Target, the bacterial XisI protein: MEKIVTCYQTCIKRVLSAYQELNTEWSKVELIFDDEHRHYMAYRVGWFKHKRIHFCLVHIDICDDMVIIQANNTEDLIDENLITQGIPSDKICLGLLPPDVRKSVGWANQTG

Starting antibody Fv: VH: QVQLQESGPGLVKPSQTLSLTCSFSGFSISIGPFGSGWIRQPSGKGLEWLAYIFYNDTKYYNPSLKSRLTISKDTSKNQVSLKITSVTAADTAVYFCARSRQRSYDYWGQGTLVTVSS VL: DIQMTQSTSSLSASVGDRVTITCRASQRIKYRLAWYQQKPGKAVKLLIYYIALLQSGVPSRFSGSGSGTDYTLTISSLQQEDFATYFCQQVYDFPFTFGQGTKLEIK

Here is the predicted structure of the unmutated complex.
Amino acid sequence: MEKIVTCYQTCIKRVLSAYQELNTEWSKVELIFDDEHRHYMAYRVGWFKHKRIHFCLVHIDICDDMVIIQANNTEDLIDENLITQGIPSDKICLGLLPPDVRKSVGWANQTG
Amino acid sequence: QVQLQESGPGLVKPSQTLSLTCSFSGFSISIGPFGSGWIRQPSGKGLEWLAYIFYNDTKYYNPSLKSRLTISKDTSKNQVSLKITSVTAADTAVYFCARSRQRSYDYWGQGTLVTVSS
Amino acid sequence: DIQMTQSTSSLSASVGDRVTITCRASQRIKYRLAWYQQKPGKAVKLLIYYIALLQSGVPSRFSGSGSGTDYTLTISSLQQEDFATYFCQQVYDFPFTFGQGTKLEIK
């Protein structure tokens, strides 16, 4: 349990850390890694003129032995990026879909 | 308040290069890991996806147009552009630009008609 | 290329009707399906993405469903402003192809 969760935490942190390259003169990407409660997020934070820039780019949780994609406000396919880092496709859940839609597409439809 | 506006030539002669520009307002294309793309609609027909550019400058093109397409962006001007070389009457269409988020086009321009005619 | 088929090109309905528009993919596209509304003289509007997620600002009378290769857009109680052409799009693999469209007309 702890060994596989540590592996997933490492993979998730690599995927999210890539977004730090996207800092601009108006905003930065802040990483929020909570290993204790297994929450992993990347936020964009800043100001464009008088407009507040503050939103979640990606939110990933670990629940038991599953990696849950809770939010993705990017053009990247986060599930595919996680698979590339070594997380098996059958261990990734699309938490950003409603439960009934997840059942309609089935877990087997989540191929990498 | 996010708005996209296409700018194009209106009329283009066959064999020339069609150049289109999409200007974004109310949103800077530099702040998000978002995408942008071009779609066209010939008169009385459906929508045809043409090209897509990622925030990291990775580009994808509709293979049916045989690499006649070039998409680019200029973040300093807040613009995305499309070129189509060697145009024919089959390229007559309304051309749309759109912003992509989560692989879906959440904001579209009003479209600009381009007619290819001698 | 993945083909998206909207078998019904035109539908007639009255205000207050429940309307269902269907879309079929030529292969599995996972959850990567969107629905759009097109009206003459207006910008195309995203209604639904990821099969069933409602875009911000879209009325709750719109809903989406589907599995495998078959997808539906439902309007639970048709309003006057809903008469338009509706397109599905797959966003699984390039090129991101659209269905042919279904025109919803006033009866």

Antibody residues carry the prefix H: (heavy chain) or L: (light chain) and are numbered sequentially along each chain. Residues without a prefix belong to XisI.

The site centres on the target loop from Asn72 to Leu77, where Glu75 hydrogen-bonds with H:Tyr52, H:Ser100 and the CDR-H3 backbone. The heavy chain also covers Leu22, Trp26 and Phe48. The light chain meets the acidic pair Asp79 and Glu80 and a hydrophobic patch that includes Leu94, Leu96, Leu97, Val101 and Val105. All structures and binding effects here are computed, and it would take experiments to confirm them.

## Mutant 1

With H:Asn56Arg and L:Arg32Tyr, predicted affinity rises over the starting design. H:Asn56 has no stable partner, whereas the longer, positive arginine forms a salt bridge with Glu21. L:Tyr32 still lies against Leu77, but exchanges the old salt bridges to Asp79 and Glu80 for a hydrogen bond to Asp79. The L:Gly68 backbone also gains a bond to Ser104. Either substitution could account for the gain, and both carry forward in the current lead.

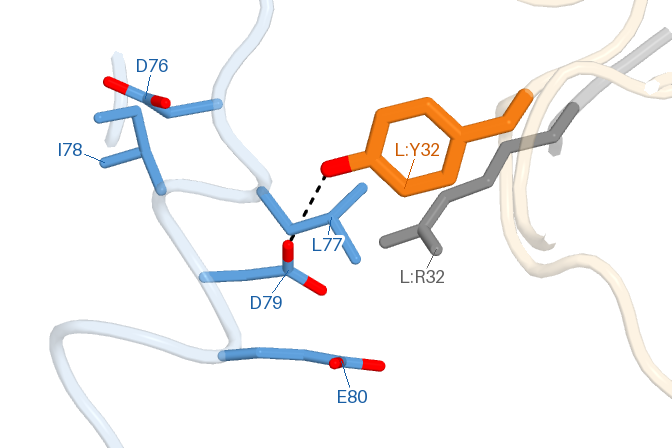
L:Arg32Tyr, with the old side chain in gray, the new one in orange, and target residues including Leu77, Asp79 and Glu80 in blue. Here and below, any dashes link polar atoms that lie close in one sampled model; only those that persist from model to model count as bonds in the text.

## Mutant 2

H:Ser100Tyr with L:Tyr31Ser leaves predicted affinity about level. The bulky H:Tyr100 loses serine's hydrogen bond to Glu75, and the backbone bonds from H:Gln102 and H:Arg103 to that glutamate go too. L:Ser31 gives up Leu94, Leu96 and Leu97 but hydrogen-bonds to Trp107, while L:Tyr50 picks up Leu94. The new contacts may offset the losses. Neither substitution is kept.

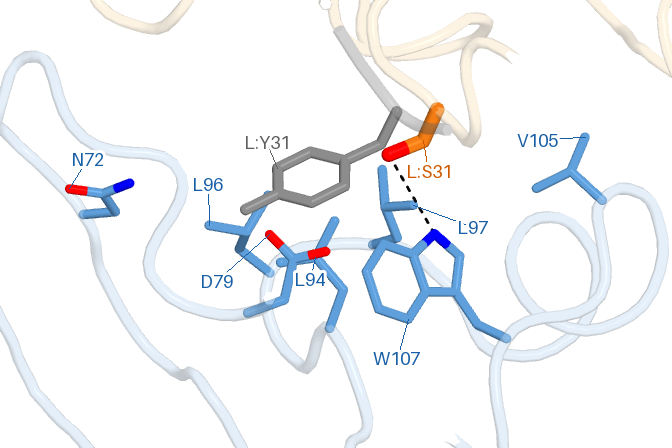
L:Tyr31Ser beside Leu94, Leu96, Leu97 and Trp107.

## Mutant 3

H:Gln102Arg is predicted to strengthen binding. Arginine does what glutamine does, resting against Asn73, hydrogen-bonding to it and holding Glu75 through its backbone, so the contacts do not explain the gain. One possibility is that a positive charge suits a loop bearing Glu75 and Asp76. This mutant becomes the current lead.

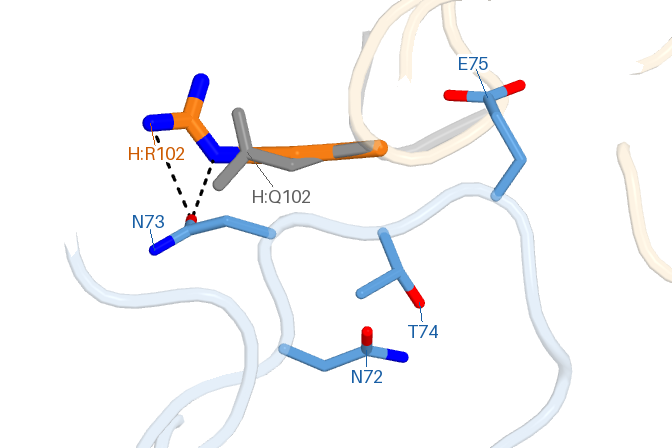
H:Gln102Arg with Asn72, Asn73, Thr74 and Glu75.

## Mutant 4

H:Arg101Asn makes little difference to predicted affinity. Both residues bond to Glu75 through the backbone, which probably explains why the long, charged side chain is dispensable. The current lead keeps arginine.

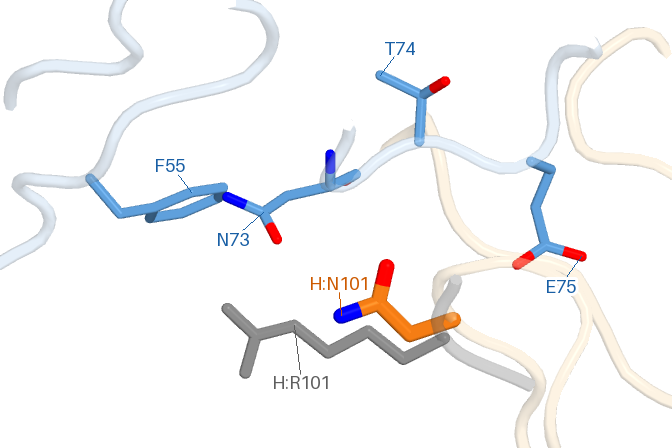
H:Arg101Asn near Phe55, Asn73 and Glu75.

## Mutant 5

Predicted affinity holds steady with H:Arg101Val. The backbone bond to Glu75 survives even with a branched, nonpolar side chain, supporting the idea that this position works through its main chain. Valine is not adopted.

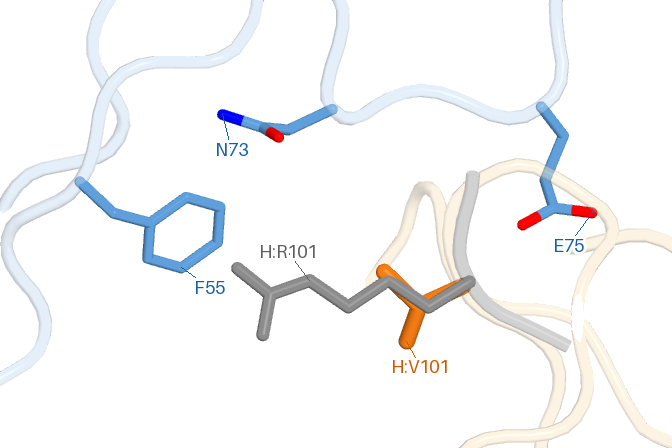
H:Arg101Val near Phe55, Asn73 and Glu75.

## Mutant 6

L:Tyr32Asp is predicted to weaken binding. Tyrosine lies across Leu77 and Asp79 and hydrogen-bonds to the latter, while the short aspartate only grazes Leu77. The likely costs are the missing ring and a negative charge placed near Asp79. Tyrosine stays.

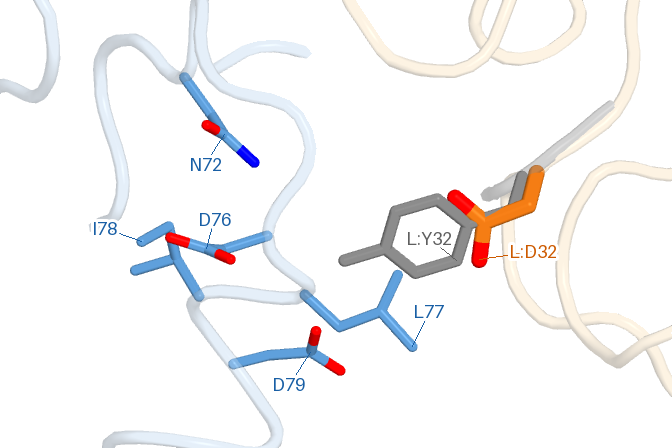
L:Tyr32Asp beside Asp76, Leu77 and Asp79.

## Mutant 7

Combining H:Phe34Tyr, H:Arg56Lys, H:Ser100Gly and L:Arg28Tyr leaves predicted affinity essentially unchanged. H:Lys56 pairs with Glu21, whereas arginine in the current lead's model pairs with Asp76. H:Gly100 has no hydroxyl for Glu75, and the backbone bonds from H:Arg101 through H:Arg103 to that glutamate disappear. A new backbone bond from H:Gly35 and packing from H:Tyr52, both with Glu75, may compensate. The two new tyrosines make only glancing contact, like the residues they replace. Nothing carries forward.

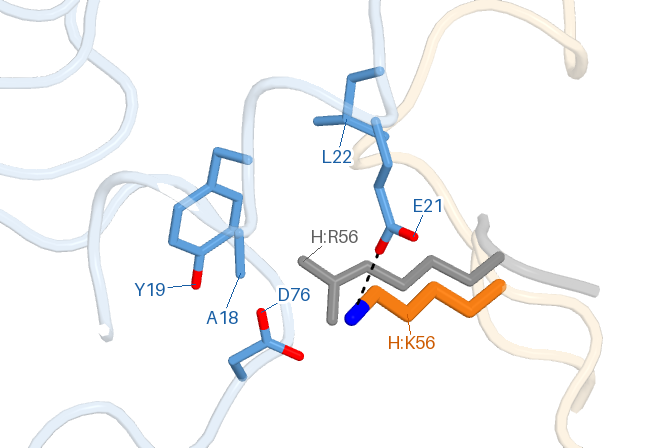
H:Arg56Lys with Glu21, Leu22 and Asp76.

## Mutant 8

With H:Tyr55His, H:Arg103Lys, L:Lys30Arg and L:Tyr50Arg, the modelled interface deteriorates. H:His55 keeps Leu22 but loses tyrosine's contact with Glu75 and hydrogen bond to Asp76. H:Lys103 still touches Glu75, without arginine's hydrogen bonds there or its packing against Leu77.

L:Arg30 retains the salt bridges to Asp79 and Glu80 and adds packing against Glu80 and Trp107. L:Arg50 keeps the bond to the Asn72 backbone while shifting from Leu96 to Leu97. The heavy-chain losses are a plausible cause, though no substitution is tested alone. The current lead stands.

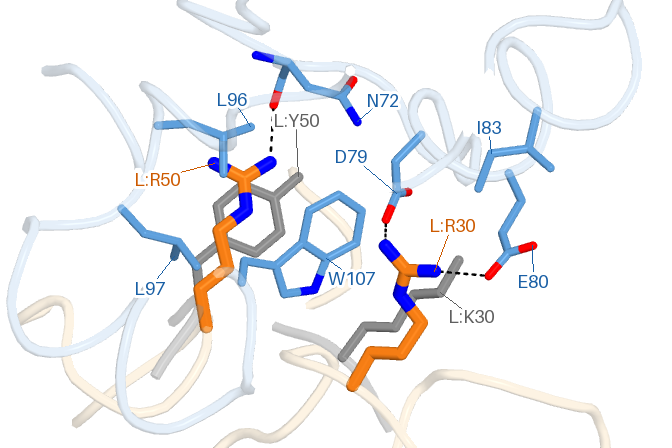
L:Lys30Arg and L:Tyr50Arg among Asn72, Asp79, Glu80, Leu96, Leu97 and Trp107.

## Mutant 9

H:Ser30Ala, H:Pro33Val, H:Thr58Asp and L:Phe96Trp come together, and predicted affinity increases. H:Ala30 settles against Trp26, which serine only brushes, and a methyl group is a reasonable match for that ring. H:Val33 keeps proline's contact with Phe55 and trades Leu57 and Thr74 for Arg44. L:Trp96 scarcely reaches Glu75, and H:Asp58, like threonine, has no lasting contact.

Backbone hydrogen bonds appear from H:Ile31 to Arg44 and from L:Gly66 to Ser104, while H:Tyr55 loses its bond to Asp76. A better-seated CDR-H1 may lie behind the gain, but the credit belongs to the set. All four enter the current lead.

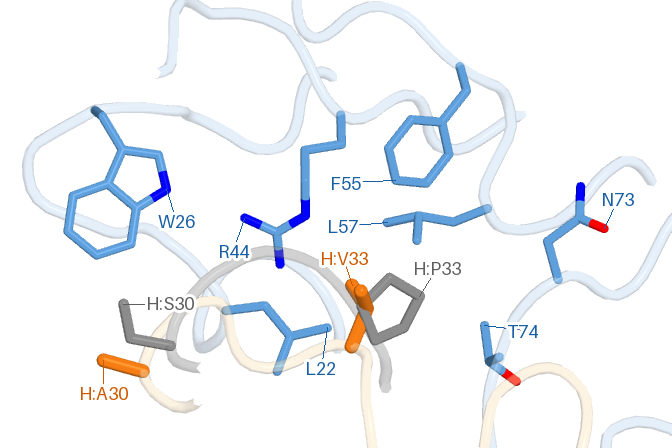
H:Pro33Val and H:Ser30Ala with Trp26, Arg44, Phe55, Leu57 and Thr74.

## Mutant 10

L:Tyr31Phe has no clear effect on predicted binding. The ring stays on Leu94 and Leu96 and now also meets Asp79, although L:Tyr50 loses its packing against Asn72 and L:Gly66 its bond to Ser104. The hydroxyl appears to matter little here. The current lead retains tyrosine.

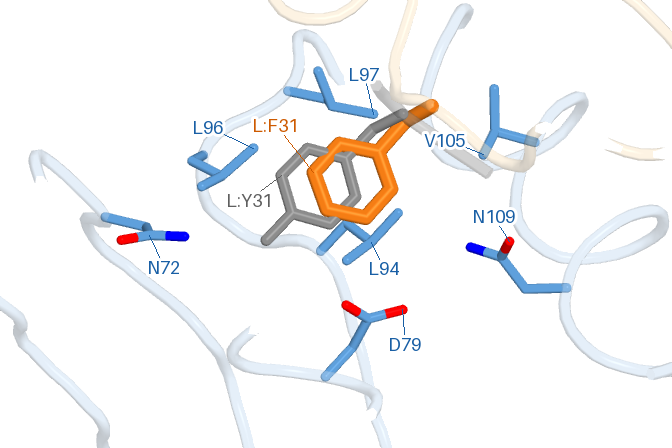
L:Tyr31Phe beside Asp79, Leu94 and Leu96.

## Mutant 11

With H:Ser28Thr, H:Phe34Trp, L:Tyr32Asp and L:Ile51Ala, predicted affinity falls sharply. H:Thr28 keeps the contact with Phe48, and H:Trp34 gains one with Phe55. L:Asp32 again lets go of Asp79 and most of Leu77, and L:Ala51 is too short to reach Val101 and Val105 as isoleucine does. L:Tyr32Asp is unfavorable alone, and the lost hydrophobic packing may explain why this drop is larger. None of these is kept.

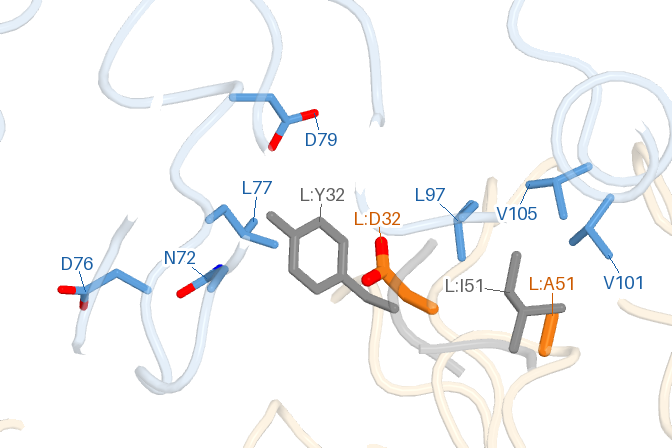
L:Tyr32Asp and L:Ile51Ala with Leu77, Asp79, Val101 and Val105.

## Mutant 12

H:Val33Phe with H:Phe34Ile is predicted to bind about as well as the current lead. H:Phe33 stays against Arg44 and exchanges Phe55 for Leu57, one hydrophobic partner for another. H:Ile34 loses only a marginal contact with Glu75. This part of the site seems to accept a larger side chain without rewarding it, and the pair is not adopted.

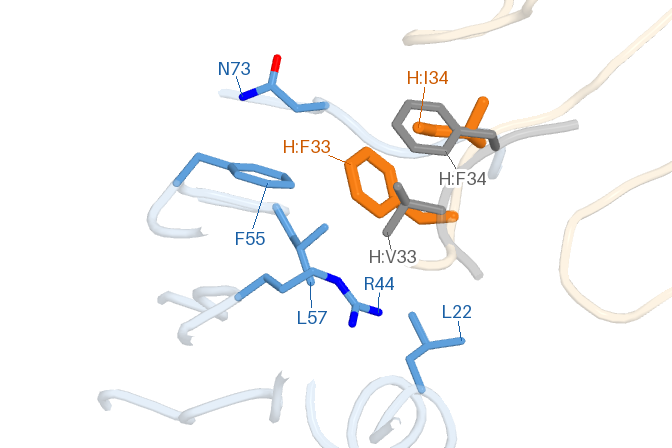
H:Val33Phe and H:Phe34Ile near Arg44, Phe55 and Leu57.

## Mutant 13

When H:Ser28Ile is paired with H:Ser100His, predicted affinity decreases. The substituted positions keep their partners: isoleucine rests on Phe48, and histidine hydrogen-bonds to Glu75 and also presses against it. The losses lie nearby, as H:Ala30 leaves Trp26 and H:Arg102 loses its hydrogen bond to Asn73. Either larger side chain may be displacing its loop. Both serines stay.

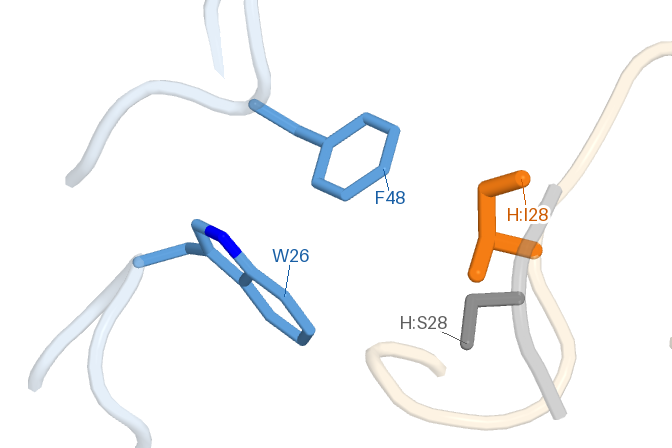
H:Ser28Ile beside Trp26 and Phe48.

## Mutant 14

H:Arg56Asp leaves predicted affinity much the same. Reversing the charge removes the salt bridge to Glu21, and aspartate finds no other partner. Elsewhere, L:Arg28 gains contact with Asn109 and Gln110. The bridge therefore seems to contribute little, which hints that L:Arg32Tyr matters more in mutant 1. Arginine remains in the current lead.

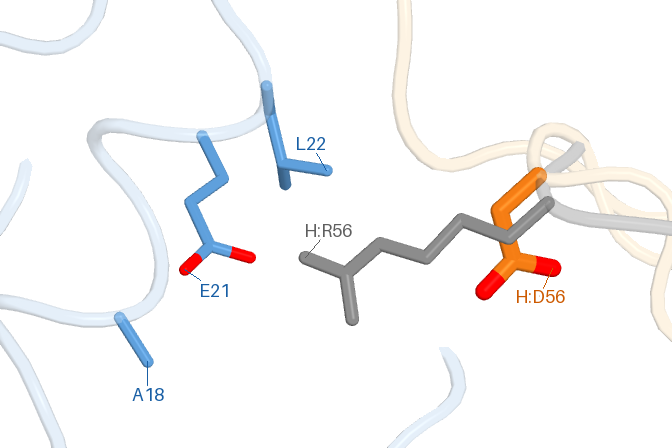
H:Arg56Asp with Ala18, Glu21 and Leu22.

## Mutant 15

H:Ser100Tyr together with L:Ile51Val is predicted to weaken binding greatly. H:Tyr100 touches Glu75 without serine's hydrogen bond. The backbone bonds from H:Arg101 and H:Arg102 to Glu75 are lost, as is the bond from H:Arg102 to Asn73. L:Val51, one carbon smaller than isoleucine, loses Val105 and only skims Val101.

Because H:Ser100Tyr is tolerated in mutant 2, suspicion falls on L:Ile51Val or the combination, although the two backgrounds differ. Neither substitution carries forward.

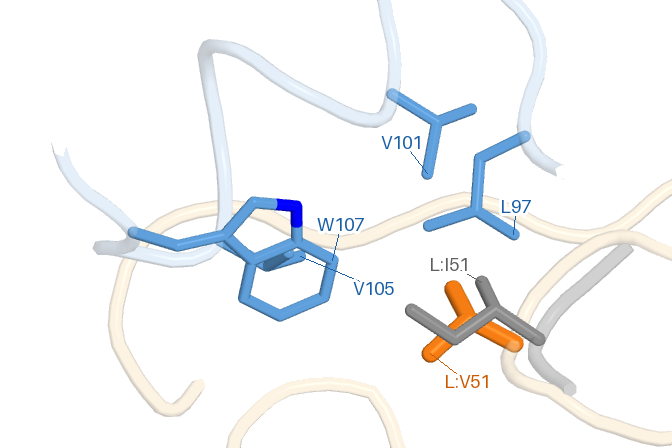
L:Ile51Val near Leu97, Val101 and Val105.

## Mutant 16

With H:Phe54Trp, predicted affinity shows no real change. The larger ring lies against Glu75 just as phenylalanine does. Neighboring H:Tyr55 regains its contact with Glu75 and hydrogen bond to Asp76, without evident benefit. The current lead keeps phenylalanine.

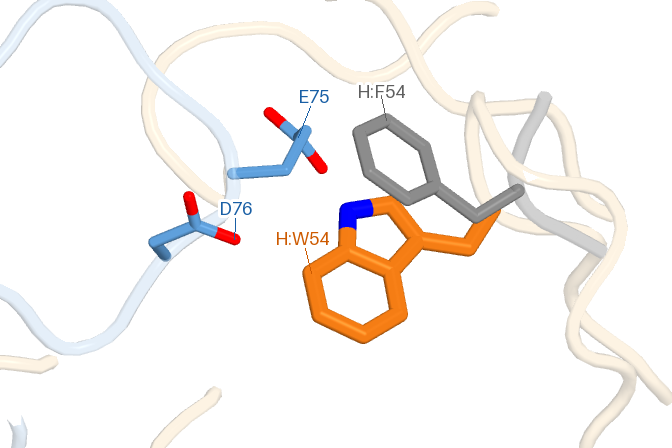
H:Phe54Trp beside Glu75 and Asp76.

## The resulting design

The best design overall is mutant 9, with a confidently modelled interface and predicted binding far stronger than at the start. It carries H:Ser30Ala, H:Pro33Val, H:Asn56Arg, H:Thr58Asp, H:Gln102Arg, L:Arg32Tyr and L:Phe96Trp.

Final Fv: VH: QVQLQESGPGLVKPSQTLSLTCSFSGFSIAIGVFGSGWIRQPSGKGLEWLAYIFYRDDKYYNPSLKSRLTISKDTSKNQVSLKITSVTAADTAVYFCARSRRRSYDYWGQGTLVTVSS VL: DIQMTQSTSSLSASVGDRVTITCRASQRIKYYLAWYQQKPGKAVKLLIYYIALLQSGVPSRFSGSGSGTDYTLTISSLQQEDFATYFCQQVYDFPWTFGQGTKLEIK

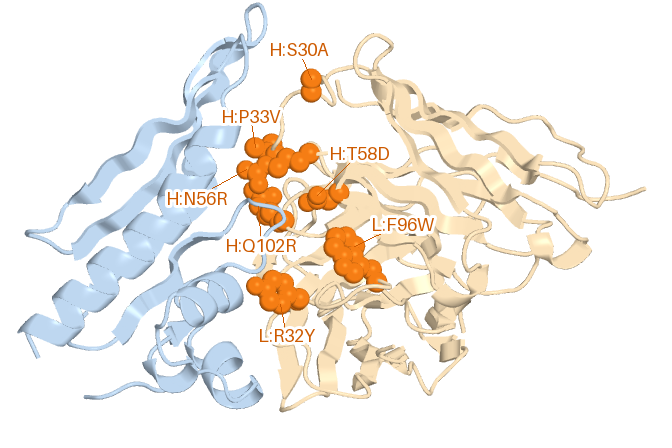
The whole final complex, with XisI in pale blue, the Fv in pale orange and the side chains that differ from the start as orange spheres.

## What XisI wants from a binder

The predictions favor a binder that surrounds Glu75 with hydrogen bonds and covers the hydrophobic surfaces around that loop. In CDR-H3 they favor H:Arg102 against Asn73, the only gain traced to a single substitution. The small H:Ser100 and the long H:Arg103 best preserve the bonds to Glu75, although the evidence comes from combined substitutions and some mutants lose the serine at no net cost.

On the light chain, the models prefer the ring and hydroxyl of L:Tyr32 at Leu77 and Asp79, and a hydrophobic side chain with the reach of L:Ile51 at Val101 and Val105. The positive L:Lys30 complements Asp79 and Glu80. In CDR-H1, the nonpolar H:Ala30 and H:Val33 belong to a favored set and meet Trp26 and Phe55. There is more freedom at H:Arg56 and H:Arg101, and a related aromatic serves about equally well at H:Phe54 or L:Tyr31.

The predictions argue against aspartate in place of L:Tyr32. More tentatively, they also argue against shortening L:Ile51 and against added bulk at H:Ser100 that disturbs the bond between H:Arg102 and Asn73.